# Replacement trials on a nanobody against a cyanobacterial RelE/ParE-family toxin

A phenylalanine on a helix of the target lies at the centre of this site, with greasy isoleucines on one side and charged residues on the other. The target is a type II toxin-antitoxin system toxin of the RelE/ParE family, from Cyanophyceae; such proteins are the toxic half of bacterial toxin-antitoxin pairs. The binder is a nanobody, which meets its target mainly through three variable loops, CDR1 to CDR3. Both chains are numbered sequentially.

Target sequence: MTHRILITPLANQDIDAHVNYLRVYNEKAAFRLFDAIRLTLTQIAKIPKIGVSYPLQNSRLAGLRKWPVKDFSNYIIFYLEKPEQIEVVRILHGARDVRFVLENDSSLD

Starting design: EVQLVESGGGLVQAGESLRLSCAASGSLGTYYYMGWYRQPPGKQREGVAAINYSGSTEYAESVKGRFAISKANAKNTVYLQMNSLRPEDTAVYYCKVRGLLYDYWGQGTQVTVSS

That phenylalanine is F34. Around it the target offers I5, I7, I15 and I37, the charged residues D16, R23, E27, D35 and R38, and the polar N12 and N20. In the starting design, T30 and Y32 (CDR1) and L100 (CDR3) all pack against F34, Y53 and S54 (CDR2) reach the helix around R23 and E27, and L101 and Y102 (CDR3) lie near I5.

Every structure here is computed, and each change in binding is a model's forecast, not an observation. Each trial alters the working design, and its replacements are carried forward only if the result is predicted to bind better.

Trial 1. The replacement is T30S, in CDR1. It is predicted to be harmful, and T30 stays. The threonine side chain hydrogen-bonds to D16, both side chain and backbone, and packs on F34. Serine keeps the hydroxyl but lacks the methyl group, so lost packing may be the cause; the model finds no dependable placement for the variant.

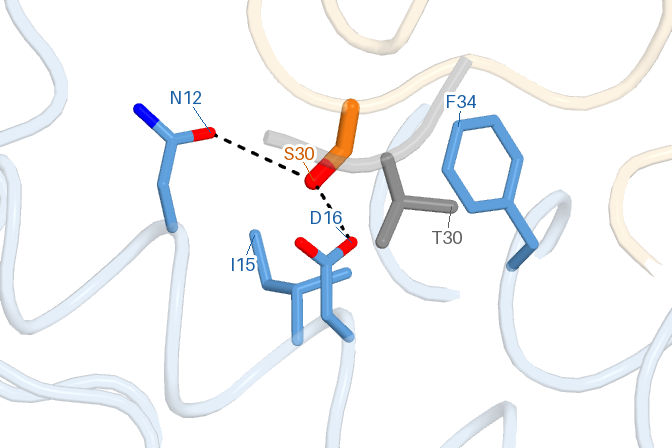
Close-up of T30S, with the old side chain gray, the new one orange and target residues N12, I15, D16 and F34 blue. In every panel, a dashed line is a polar contact in that particular model; the text follows the consensus of the predictions, so the two can differ.

Trial 2. Y31I changes the neighbouring CDR1 residue. The prediction is again harmful, and the working design is unchanged. Y31 makes only slight contact with the target's F34, and the variant's position is left uncertain. The contacts do not explain why losing this tyrosine matters.

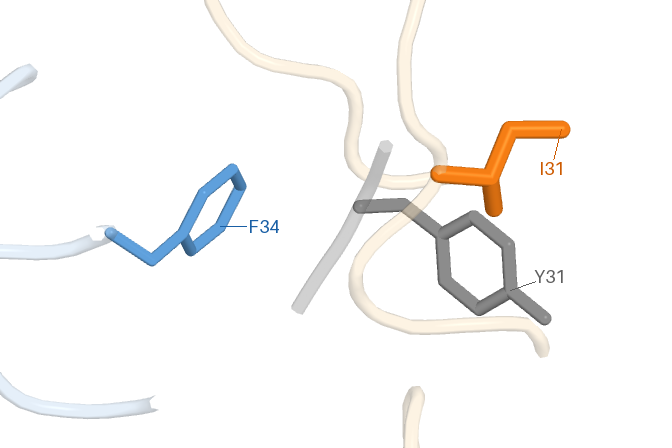
Close-up of Y31I, laid onto the earlier design's pose, with target residue F34.

Trial 3. Y32V in CDR1 is paired with L100F in CDR3. Together they are predicted to be harmful, and neither is kept. Y32 packs on F34 and R38 and hydrogen-bonds to D35 and R38; L100 packs on the same F34 and R38. Valine cannot make the tyrosine's hydrogen bonds, which may contribute, but the pair does not show which replacement costs more, and no reliable pose emerges.

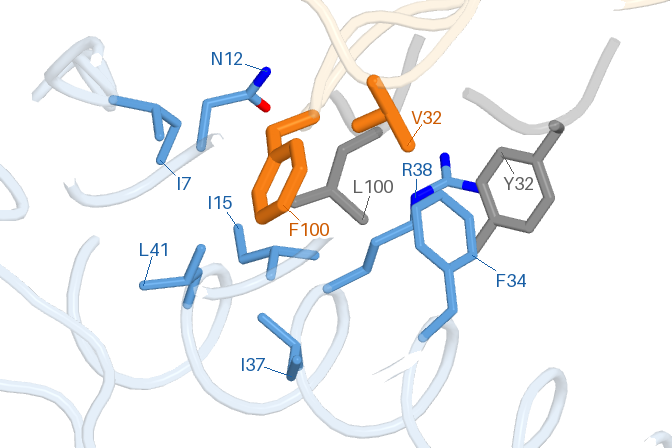
Close-up of L100F and Y32V, with target residues I7, N12, I15, F34, I37, R38 and L41.

Trial 4. The replacements are S54Y in CDR2 and Y102R in CDR3. This pair is predicted to be strongly harmful and is dropped. S54 hydrogen-bonds to E27, while Y102 packs on R4 and hydrogen-bonds to the backbone of I5. An arginine at 102 would bring positive charge towards the target's own R4, a plausible source of repulsion. The model cannot place the variant, and the two effects remain tangled.

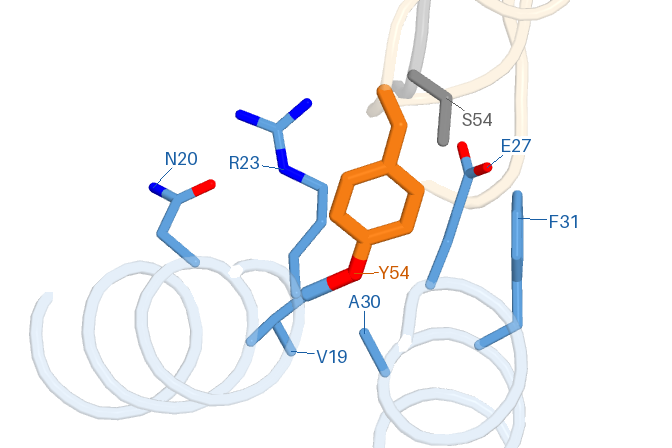
Close-up of S54Y, with target residues V19, N20, R23, E27, A30 and F31.

Trial 5. T30S returns, now joined by L100I in CDR3. The combination is predicted to be helpful, and both replacements enter the working design. The binder shifts on the target. S30 now hydrogen-bonds to N12 and D16 and packs on I15, while I100 packs on I7, I15, F34, I37 and R38, where L100 had only F34 and R38. Y32 gains packing on V19, R23 and A30 but loses its hydrogen bond to D35, and S27 gives up its contacts with P9 and its backbone hydrogen bond to N12. The broader greasy contact of I100 probably helps. T30S alone was predicted to be harmful, but L100I alone is untested, so the gain belongs to the pair.

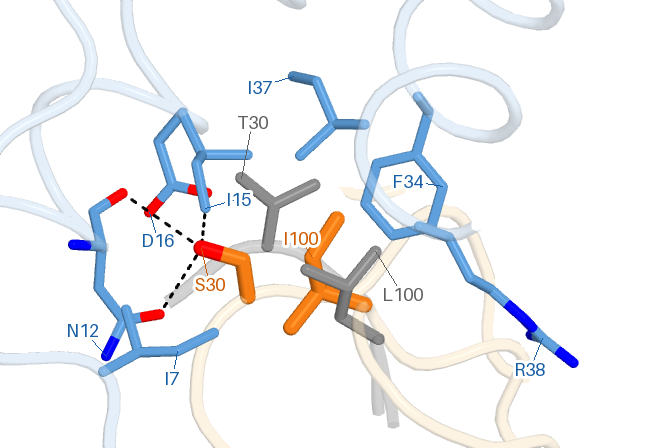
Close-up of L100I and T30S, with target residues I7, N12, I15, D16, F34, I37 and R38.

Trial 6. S30Y in CDR1 is combined with Y102I in CDR3. The prediction is strongly harmful, and the working design stands. S30 is closely engaged with N12, D16 and I15, whereas Y102, since the shift, only grazes R38. A bulky tyrosine may not fit where serine sits so closely, though the pair leaves this unproven and the variant has no trustworthy pose.

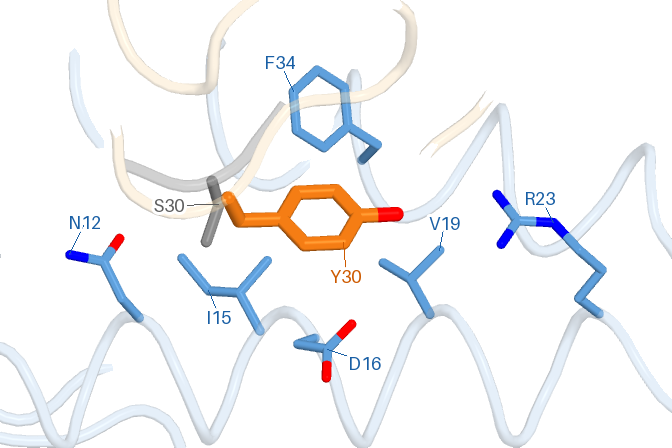
Close-up of S30Y, with target residues N12, I15, D16, V19, R23 and F34.

Trial 7. The replacements are Y31R in CDR1 and D103R in CDR3. They are predicted to be strongly harmful together, and both are rejected. Y31 has little contact with F34, but D103 forms a salt bridge with the target's R38. Arginine at 103 would set positive against positive there, which probably hurts; Y31R may add to the loss. The variant's pose is unresolved.

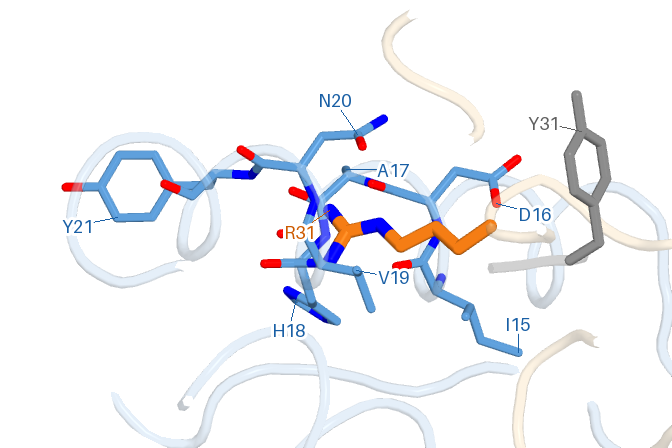
Close-up of Y31R, laid onto the earlier design's pose, with target residues I15, D16, A17, H18, V19, N20 and Y21.

Trial 8. D103W tests the same CDR3 position alone. It too is predicted to be strongly harmful, and D103 remains. Tryptophan is large and uncharged, so it cannot keep the salt bridge with R38. With no second replacement involved, the loss points to the aspartate itself, most likely to its negative charge, although the model offers no firm pose.

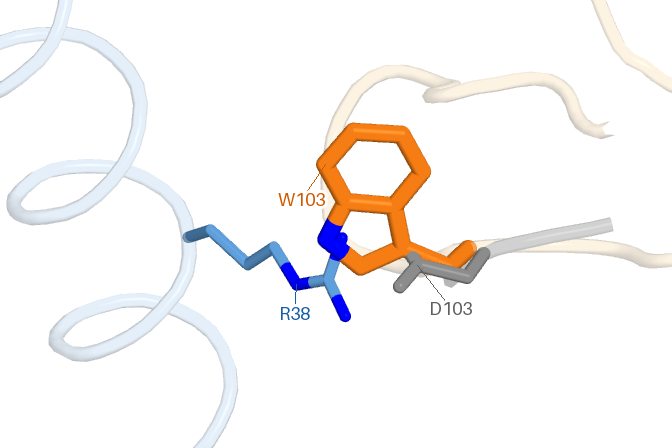
Close-up of D103W, laid onto the earlier design's pose, with target residue R38.

Trial 9. Y32M in CDR1 accompanies L101K in CDR3. The model expects the pair to be harmful, and neither is adopted. Y32 packs on V19, R23, A30, F31 and F34, and its side chain hydrogen-bonds to the backbone of F31; L101 packs on I5 and I7. Lysine would put a charge against those two isoleucines, a likely penalty. How much each replacement contributes is unknown, and the new arrangement is unclear.

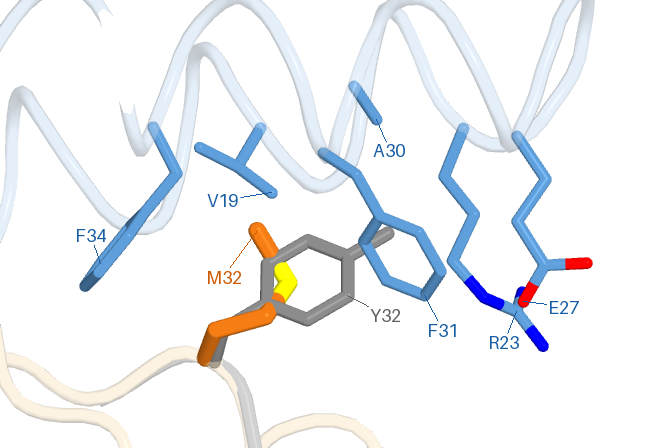
Close-up of Y32M, with target residues V19, R23, E27, A30, F31 and F34.

Trial 10. S30R in CDR1 comes with Y102F in CDR3. This is predicted to be strongly harmful, and the working design is retained. S30 again has the most to lose, with its hydrogen bonds to N12 and D16 and its packing on I15; Y102 barely meets R38. Arginine's length may be hard to accommodate at 30, even with the acidic D16 nearby. The effects are not separated, and the variant cannot be placed with confidence.

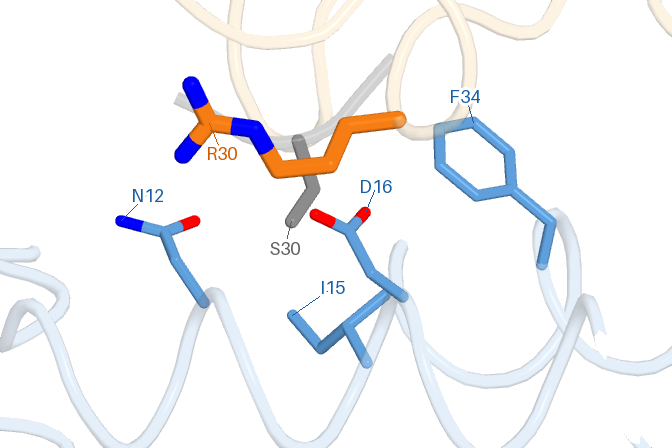
Close-up of S30R, with target residues N12, I15, D16 and F34.

Trial 11. Y53N is a single replacement in CDR2. It is predicted to be helpful and is carried forward. Y53 packs on N20; N53 instead hydrogen-bonds to R23. A small polar side chain probably suits this polar patch of the target better than a large aromatic one.

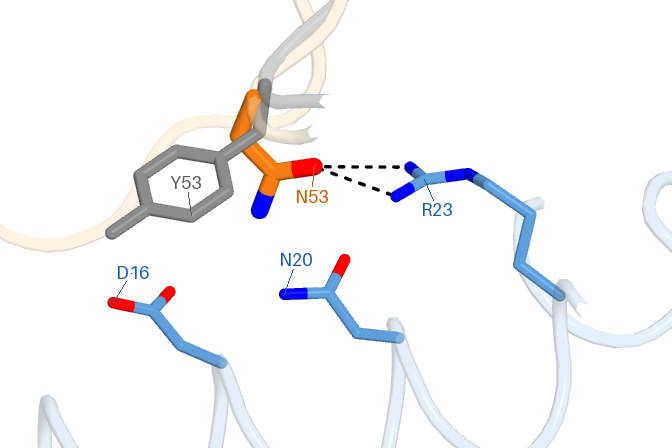
Close-up of Y53N, with target residues D16, N20 and R23.

Trial 12. R98K, in CDR3, exchanges one positive side chain for another. The model predicts that it is helpful, and K98 joins the working design. Both residues form a salt bridge with D35, pack on F31 and lie close to the like-charged R38. Lysine also packs on F34, which may account for the gain, and the backbone of Y102 now hydrogen-bonds to R38.

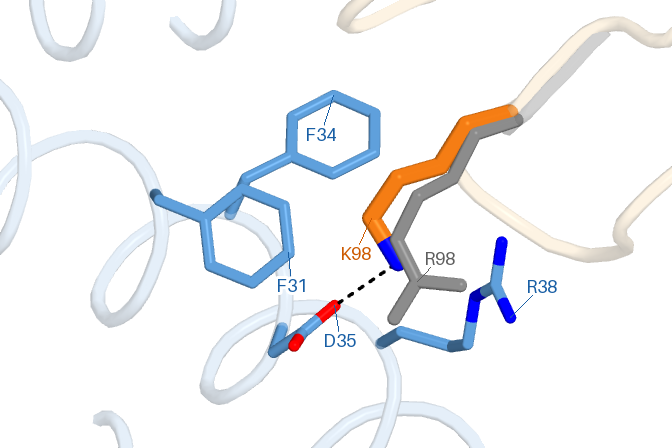
Close-up of R98K, with target residues F31, F34, D35 and R38.

Trial 13. N53R in CDR2 is joined by I100R in CDR3. Together they are predicted to be strongly harmful, and both are discarded. N53 hydrogen-bonds to R23, while I100 packs on I7, I15, F34 and I37 and its backbone hydrogen-bonds to R38. Both arginines would add positive charge near a target arginine, a probable source of repulsion. Neither is tested alone, and the pose is not dependable.

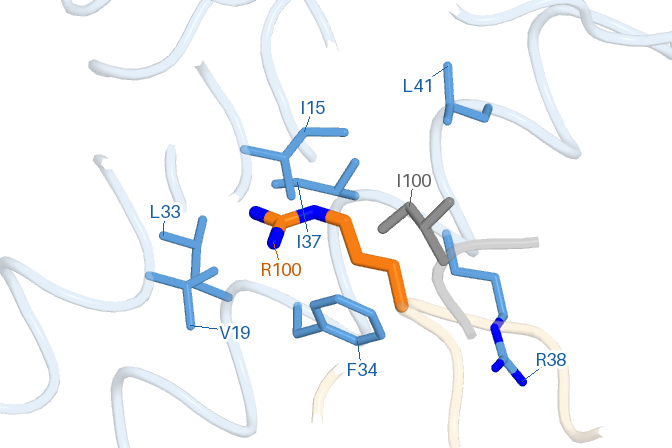
Close-up of I100R, laid onto the earlier design's pose, with target residues I15, V19, L33, F34, I37, R38 and L41.

Trial 14. G99S adds a small side chain in CDR3. It is predicted to be harmless, with no real change, and G99 is kept. The backbone at 99 hydrogen-bonds to R38 in both versions, which probably explains why the added hydroxyl matters so little.

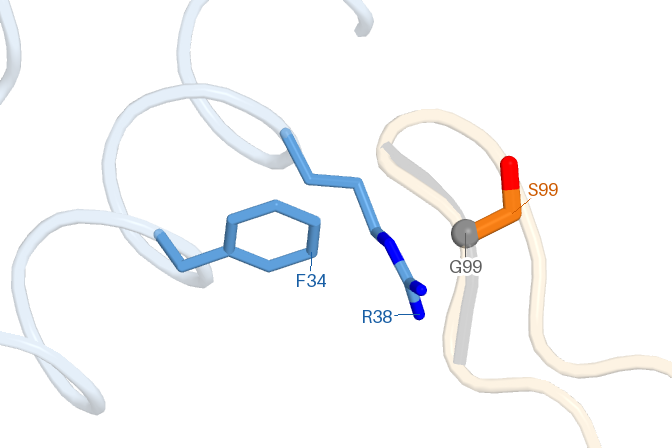
Close-up of G99S, with target residues F34 and R38.

Trial 15. S30T restores the original CDR1 threonine in the present setting. This replacement, too, is predicted to be harmless, and S30 stays. Both residues hydrogen-bond to N12 through the backbone and to D16, and both pack on I15. Threonine adds packing on N12, and L101 gains contact with L41, yet the overall prediction hardly moves. The shared hydroxyl is probably what counts here.

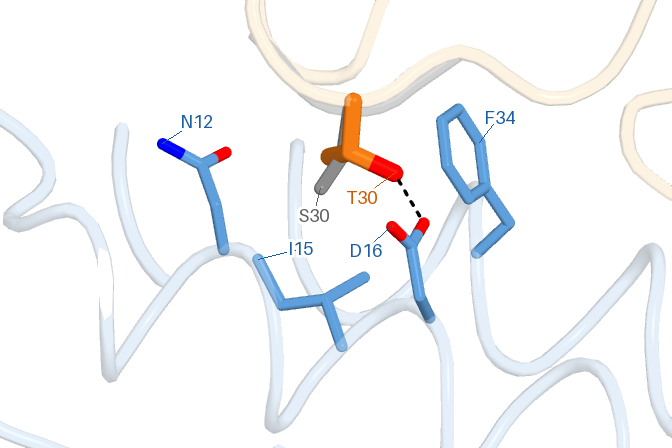
Close-up of S30T, with target residues N12, I15, D16 and F34.

Trial 16. S54A in CDR2 is paired with Y102G in CDR3. The pair is predicted to be helpful, and both replacements are carried forward. S54 and A54 alike only brush N20 and R23. At 102, glycine gives up the backbone hydrogen bond to R38 and keeps only slight contact. The listed contacts therefore do not explain the improvement, nor can it be assigned to either replacement.

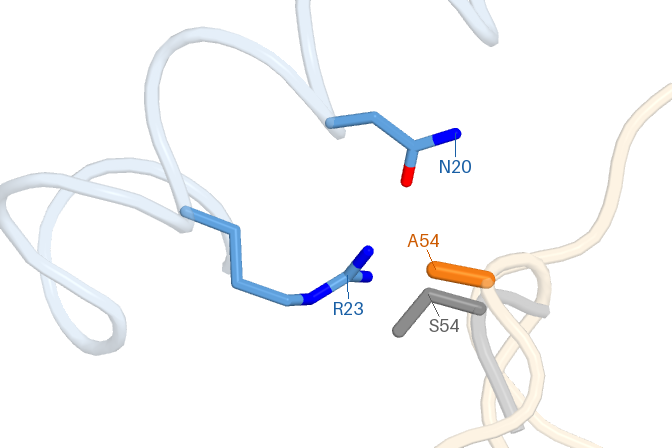
Close-up of S54A, with target residues N20 and R23.

The working design after trial 16 is the best overall, with predicted binding far better than the start. It carries T30S, Y53N, S54A, R98K, L100I and Y102G, and the model is confident of its interface.

Final design: EVQLVESGGGLVQAGESLRLSCAASGSLGSYYYMGWYRQPPGKQREGVAAINNAGSTEYAESVKGRFAISKANAKNTVYLQMNSLRPEDTAVYYCKVKGILGDYWGQGTQVTVSS

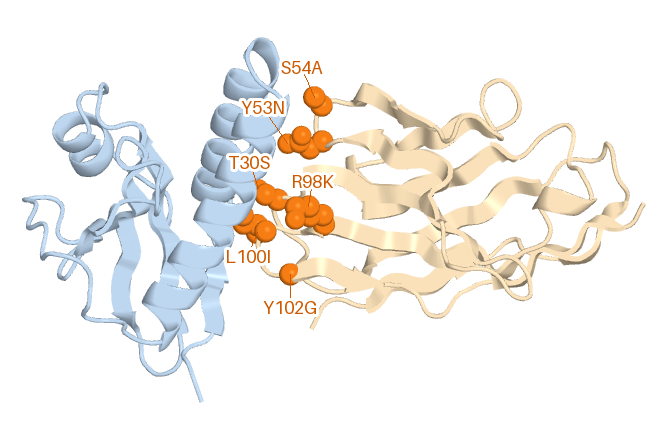
The whole final complex, with the target pale blue, the binder pale orange and the side chains that differ from the start shown as orange spheres.

What this target wants from a binder, as far as the predictions go, is a greasy centre held in place by matched charges. Position 100 favors isoleucine, which packs among I7, I15, F34 and I37, although its gain came together with T30S. Leucine at 101 covers I5 and I7. Y32 combines broad packing around F31 and F34 with hydrogen bonds to E27 and F31. Replacements at 32 and 101 were tested only in pairs, so their separate worth is uncertain.

Charge matters most clearly at 103, where aspartate faces R38 and even a lone change to tryptophan is strongly disfavored. Lysine at 98 pairs with D35 and is preferred to arginine. Position 30 favors a small hydroxyl side chain beside N12 and D16: serine and threonine are equivalent in the later design, though not in the starting one. Position 53 favors a small polar residue near N20 and R23, and 99 needs little beyond its backbone. Tyrosine at 31 is worth keeping, for reasons the contacts do not show.

The predictions advise against adding positive charge near R23 or R38 without an acidic partner, charge against the isoleucines, and bulk at 30. At 54 and 102, the smallest side chains did best as a pair, while larger ones at either position appeared only in disfavored pairs, so that preference remains tentative.